How can a small protein cover a surface where oily side chains lie right beside charges of both signs? This site on a DUF433 domain-containing protein from an unclassified Symploca poses that problem: a binder has to bury the hydrophobic groups while leaving the charged ones a partner or access to water.

Target sequence: MSTTQVSIEHISIDPEIRFGKPCIQGTRIAVIDIVNCYLKMEESLEKIAKDYDLSLASVHAAMTYYYDHREELETRRAEGELFALEFAQDNPSLLQEKLRKFKSK

Starting minibinder, 86 residues long: MSKEKLKFEIEKKLIKGIREINKIEKIIKEEGYKEKEKLIKKSKELMKYFVELNIFALITGALEYLPDIQELFEAAENILEEVENN

Computed backbone of the complex, before any changes:
């Protein structure tokens, strides 16, 4: 007889959403967004849940996921700066052109 | 302003924009397009918001936020198109 592992499903990864960042399932709200609200902005988890209309369980799952994957997520944050440099070289003119078209309407 | 404080300000603005997108998506999910004119107005405001944030990030050199800013602009743009066609 072996120990039965229980999974708690609140976090998903979809390559089409937030460039594959872990998010609260069914939303664009990334784990790192929750972490920033809680740790950098010092908002309570209850306020975060209310502001995003999420269950408290989902918000706690995001923090659990962060602590379980902290090293990976911090490494991806550093790699993300390199990705953003390449992205800026390829994409800033597209968004500026959309701004021009949007404002002229 | 220090590089750390600048990044903190951009992060605050990004999170605020994400919260507003989430609010609009929830309204559409629960109520559909009943408040069409308000949804159009808010979506256009968010598009402007993210364009301005993108420019701010470019000017200040805080480039790590550009991919998310542009993805969220596109999300707001897609919402606007969806609302206008329904």
């Amino acid at each position: 007889m072996s120990t039965t592992q229980v999974s708690i499903e609140h976090i998903s990864i979809d390559p089409e959403i937030r460039f594959g960042k872990p998010c609260i399932q069914g939303t664009r709200i990334a784990v790192i967004d929750i972490v920033n609200c809680y740790l950098k902005m010092e908002e309570s988890l209850e306020k975060i849940a209310k502001d995003y209309d999420l269950s408290l369980a989902s918000v706690h799952a995001a923090m659990t996921y962060y602590y379980d994957h902290r090293e990976e997520l911090e490494t991806r944050r550093a790699e993300g700066e390199l990705f953003a440099l390449e992205f800026a070289q390829d994409n800033p003119s597209l968004l500026q052109e959309k701004l021009r078209k949007f404002k002229s309407k | 302003m220090s590089k750390e404080k600048l990044k903190f300000e951009i992060e605050k603005k990004l999170i605020k924009g994400i919260r507003e997108i989430n609010k609009i998506e929830k309204i559409i999910k629960e109520e559909g397009y009943k408040e069409k004119e308000k949804l159009i107005k808010k979506s256009k405001e968010l598009m402007k918001y993210f364009v301005e944030l993108n420019i701010f990030a470019l000017i200040t050199g805080a480039l790590e936020y550009l991919p998310d800013i542009q993805e969220l602009f596109e999300a707001a743009e897609n919402i606007l198109e969806e609302v206008e066609n329904n």

All structures and outcomes described here are predictions from a structural model, plausible but untested by experiment.

At the start, binder helix 1 runs past target I29, M41 and Y52, helix 2 meets target L95, L99 and F102, and helix 3 reaches from target R18 and F19 to F87 and K98. Each trial mutates the incumbent, the best design so far.

What happens when the binder takes K26Q, L63Y and P67E together?

The variant is predicted to bind far worse, and the starting design stays. Binder K26 forms a salt bridge with target D53, L63 grazes target A84 and L85, and P67 nestles among target F19, F83, A84 and F87. The mutant cannot be placed reliably, so its contacts are unknown. Burying glutamate among aromatic rings is a plausible cost, though any of the mutations could contribute.

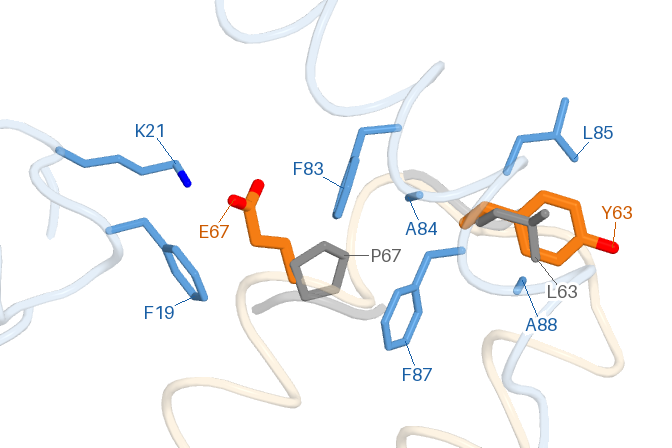
Binder P67E and L63Y, with old side chains in gray, new ones in orange, and target residues including F19, F83, L85 and F87 in blue. Each close-up shows one of several predicted models, with close polar atoms joined by dashes; the text goes by what most predictions agree on, which may be fewer bonds.

What does K44A do on binder helix 2?

Predicted binding is about the same, and the mutation is not kept. Alanine touches target F102 just as lysine does. Binder L80 takes over from K48 against that ring, while binder I15 loses target C37. Position 44 appears to need neither a long side chain nor a positive charge.

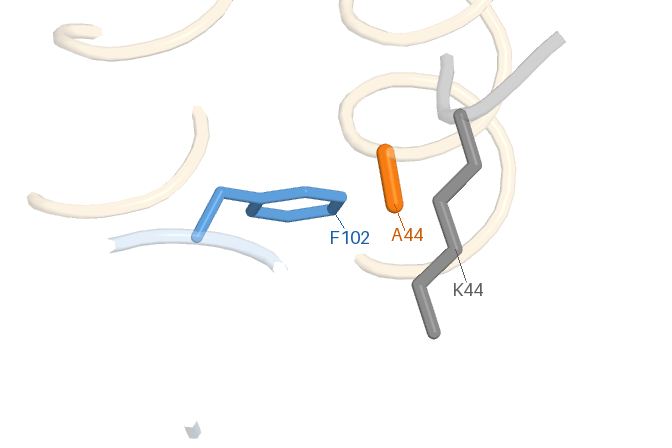
Binder K44A beside target F102.

How does the binder fare with I18L, L58N and E64K?

It is predicted to bind about as well as the incumbent, which remains. Leucine at 18 trades target I29 for R28, D33 and Y52, and asparagine at 58 gives up a glancing contact with target Q96. Lysine at 64 turns a repulsion with target E81 into a salt bridge, but comes near the like charge of target K40. Gains and losses may simply cancel.

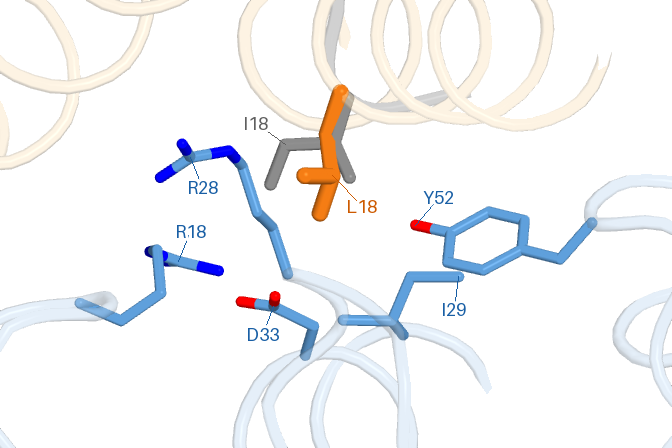
Binder I18L with target R28, I29, D33 and Y52.

What is the effect of P67W on binder helix 3?

This mutation is predicted to impair binding and is dropped. Tryptophan keeps proline's contacts with target F19, F83 and A84 but loses F87. Elsewhere, binder L63 settles against target L85 and A88, and binder K48 leaves target F102. The large indole may fit this aromatic cluster less well than the compact proline ring.

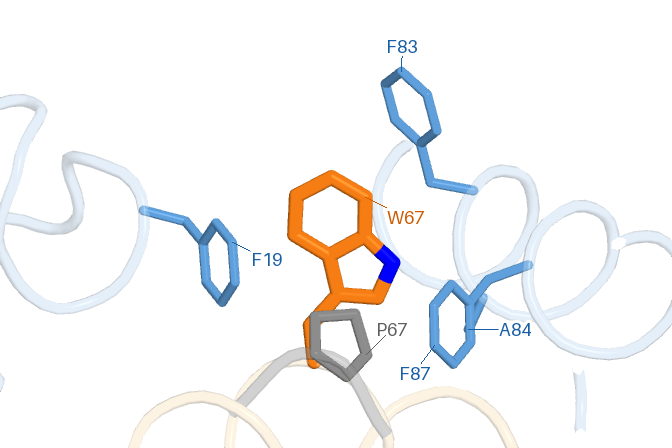
Binder P67W among target F19, F83, A84 and F87.

Where do M47I, E64Q and E71L take the design?

They are predicted to impair binding severely, so the incumbent stands. Beforehand, binder M47 rests on target F102, E64 lies against target E81, and E71 contacts target R18 and F19 while hydrogen bonding to the R18 backbone. The model finds no dependable arrangement for the mutant. A leucine side chain cannot make that hydrogen bond, but its effect cannot be separated from the others.

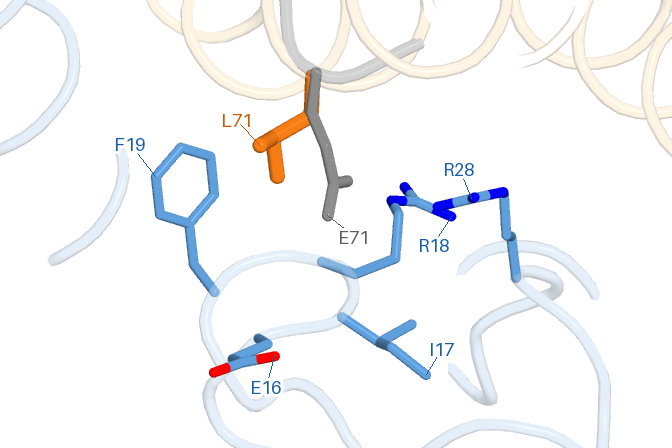
Binder E71L near target E16, I17, R18 and F19.

How does tyrosine do in the binder, as P67Y?

The design is predicted to bind worse, and proline stays. Tyrosine reaches the same target residues, F19, F83, A84 and F87, while binder Q70 loses target F87 and binder L63 gains target L85. As with tryptophan, the changes next door suggest that a bulky ring disturbs how helix 3 sits.

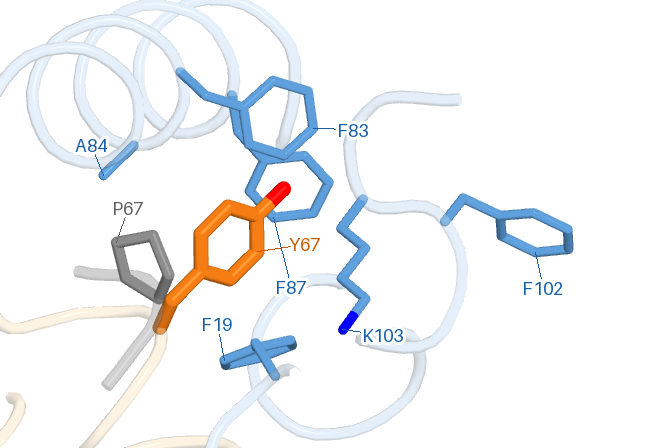
Binder P67Y with target residues including F19, F83, A84 and F87.

What comes of combining F8A, E64V and E71K?

Much worse binding is predicted, and none is carried forward. In the incumbent, binder F8 covers target K40 and M41, E64 adjoins target E81, and E71 bonds to the backbone of target R18. No trustworthy pose emerges for comparison. Removing the ring at 8 and putting a positive charge near target R18 are both possible causes.

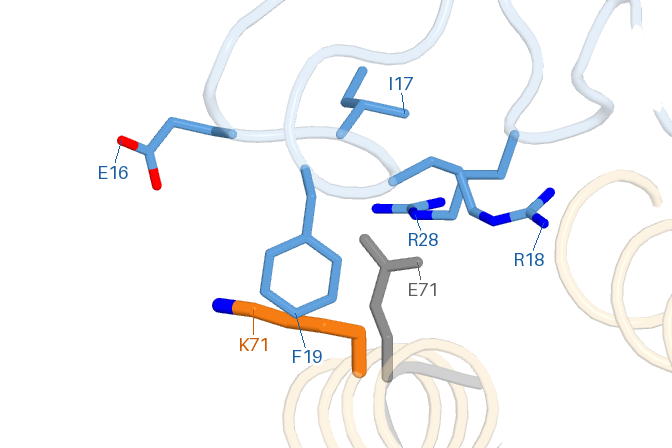
Binder E71K near target E16, R18, F19 and R28.

What if binder helix 1 receives E11H, K12R and K16L?

The set is predicted to improve binding greatly, and this design becomes the incumbent. Histidine at 11 exchanges a salt bridge with target K40 for a hydrogen bond to the target D33 backbone and packing against D33, N36 and M41. Arginine at 12 keeps target M41 and adds a salt bridge with target E43. Leucine at 16 reaches target Y52, where lysine has no lasting contact.

Along the helix, binder I15 moves from target C37 to I29, R19 shifts its packing from target D51 to D53, N22 gains target T27, and K26 loses its salt bridge. Closer packing along this face probably helps, though no single mutation can be credited.

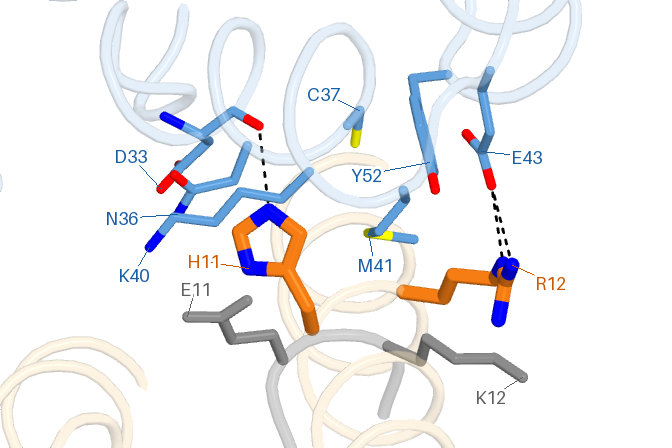
Binder E11H and K12R with target D33, N36, K40, M41 and E43.

Do K44E, L63F and Q70N change anything for this incumbent?

Predicted binding hardly moves, and they are left behind. Binder position 44 still meets target F102, and phenylalanine at 63 lies on target L85 and A88, as leucine now does. Asparagine at 70 keeps target F87 and adds L95. Binder D68 gains packing on target R18, while binder E77 loses its salt bridge to target K98, perhaps an even exchange.

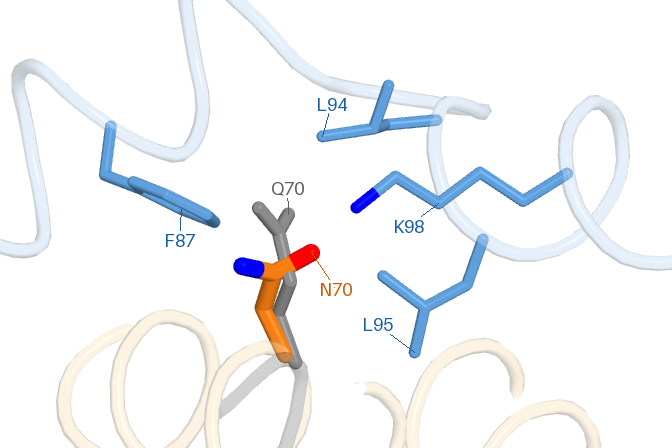
Binder Q70N with target F87, L94, L95 and K98.

What about I55V, E71D and L80M?

These leave predicted binding essentially unchanged, so the incumbent holds. Valine at 55 loses a faint touch on target Q96, and methionine at 80 loses target F102. The shorter aspartate at 71 retains target F19 but gives up R18, hydrogen bond included. That bond therefore looks dispensable here, at least while the position remains acidic.

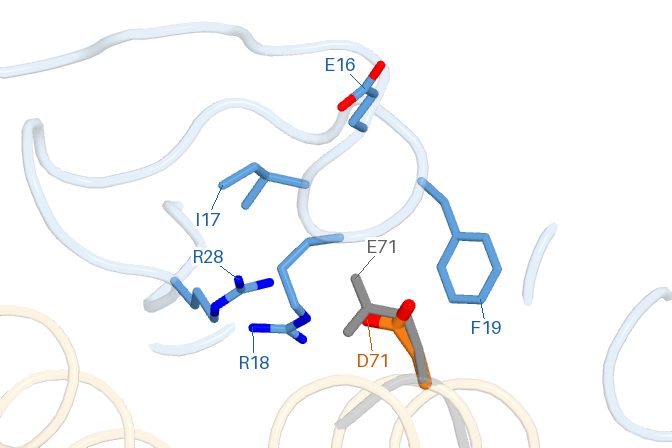
Binder E71D near target I17, R18 and F19.

How does the binder respond to F8K alone?

It is predicted to bind worse, and phenylalanine is retained. The ring lies across target K40 and M41, whereas lysine contacts only M41. A flexible, positive side chain may be a poor substitute for a flat ring next to a target lysine.

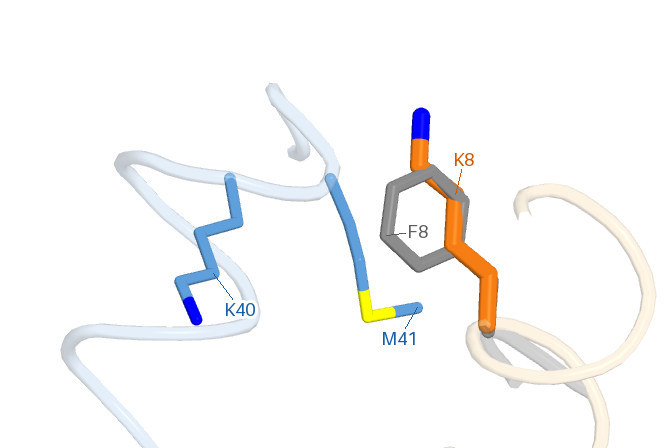
Binder F8K beside target K40 and M41.

What does L14F do on the same helix?

It is predicted to improve binding and joins the incumbent. Leucine only brushes target R18, while phenylalanine packs against it, plausibly because an aromatic face suits arginine's flat, charged end. Binder D68 also gains packing on target R18 and F19, and binder L72 on target R28, although binder L63 loses target A88.

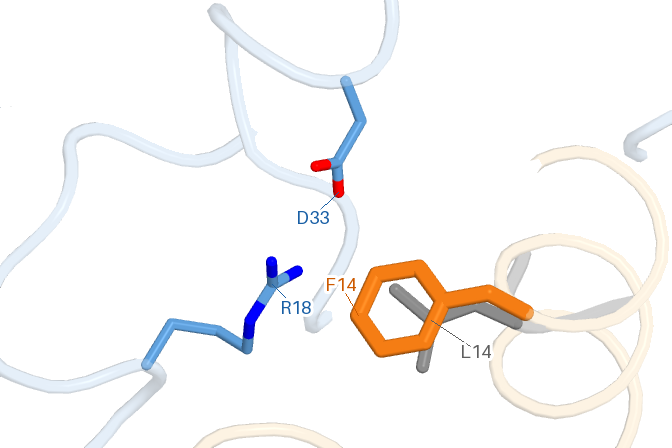
Binder L14F with target R18 and D33.

What follows from H11E, P67E and D68E?

Together they are predicted to impair binding sharply, and they are discarded. In the incumbent, binder H11 bonds to the target D33 backbone, P67 occupies the aromatic cluster, and D68 forms salt bridges with target R18 and K21. The mutant's placement is too uncertain to read. An acid near target D33, another among the rings, or a longer reach at 68 could each be responsible.

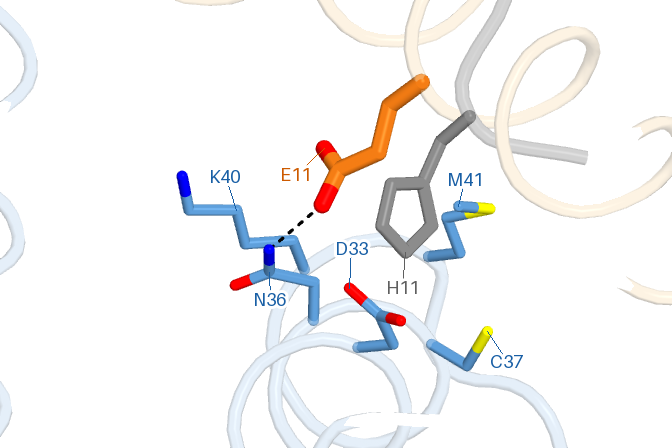
Binder H11E with target D33, N36, K40 and M41.

Does K44E matter when made by itself?

No appreciable change in binding is predicted, and lysine stays. Glutamate contacts target F102 as lysine does. Taken with the alanine trial, this suggests that binder position 44 is largely indifferent to charge.

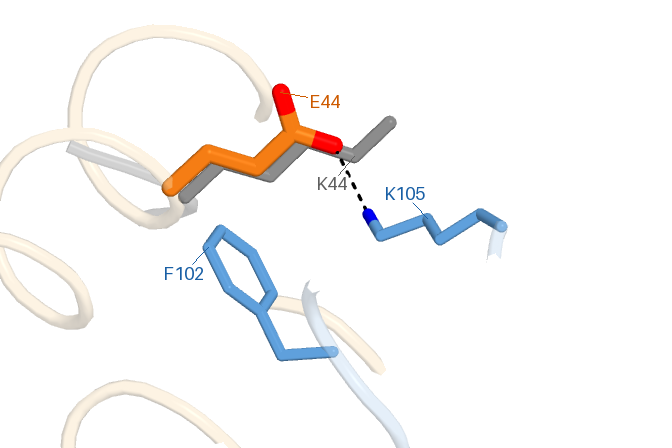
Binder K44E near target F102 and K105.

How does F8H compare with the incumbent?

The two are predicted to bind about equally, so the mutation is not adopted. Histidine keeps target M41 and loses K40, just as lysine does, so the contacts alone do not explain their different outcomes. Being flat and mostly uncharged may make histidine the closer stand-in for phenylalanine.

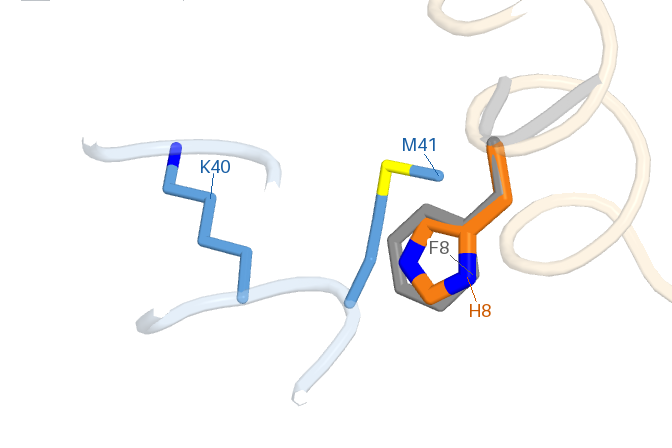
Binder F8H beside target K40 and M41.

What is the result of I18M, R19M and P67W?

This variant is predicted to bind worse and is set aside. Methionine at 18 adds target R18 to R28 and I29. Methionine at 19 keeps target Y52 but loses D53 and a hydrogen bond to the target D51 backbone. Tryptophan retains proline's partners, yet binder D68 loses packing on target R18 and F19, and Q70 loses target L94, while binder I21 gains target R28. P67W is a likely contributor, given its earlier result alone.

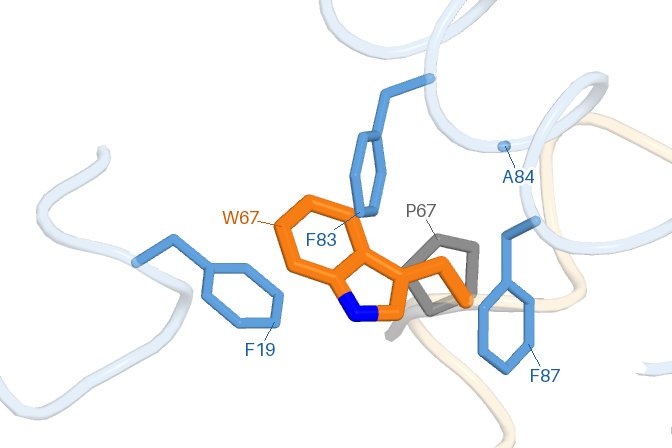
Binder P67W with target F19, F83, A84 and F87.

The best design overall carries E11H, K12R, L14F and K16L, and is predicted to bind far better than the start, with a confidently modelled interface.

Final sequence: MSKEKLKFEIHRKFILGIREINKIEKIIKEEGYKEKEKLIKKSKELMKYFVELNIFALITGALEYLPDIQELFEAAENILEEVENN

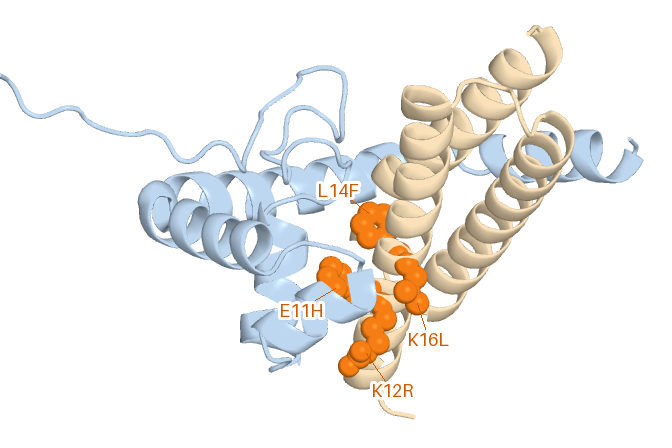
The whole final complex, with the target in pale blue, the binder in pale orange, and side chains that differ from the start as orange spheres.

What, then, does this target want from a binder?

On helix 1, the predictions favor a ring at 8 over target M41 and phenylalanine at 14 against target R18. As a group, they also favor histidine at 11 by target D33, arginine at 12 by target E43, and leucine at 16 on target Y52. On helix 3, they favor compact proline at 67 among target F19, F83, A84 and F87. The best design also keeps acids at 68 and 71 by target R18, and hydrophobic M47, V51 and F73 along the target helix from L95 to F102, though none of these is tested alone. Binder position 44 tolerates varied side chains.

The predictions argue against lysine at 8 and large aromatics at 67. Glutamate at 67 and leucine or lysine at 71 also call for caution, although they appear only alongside other mutations, in designs predicted to bind far worse.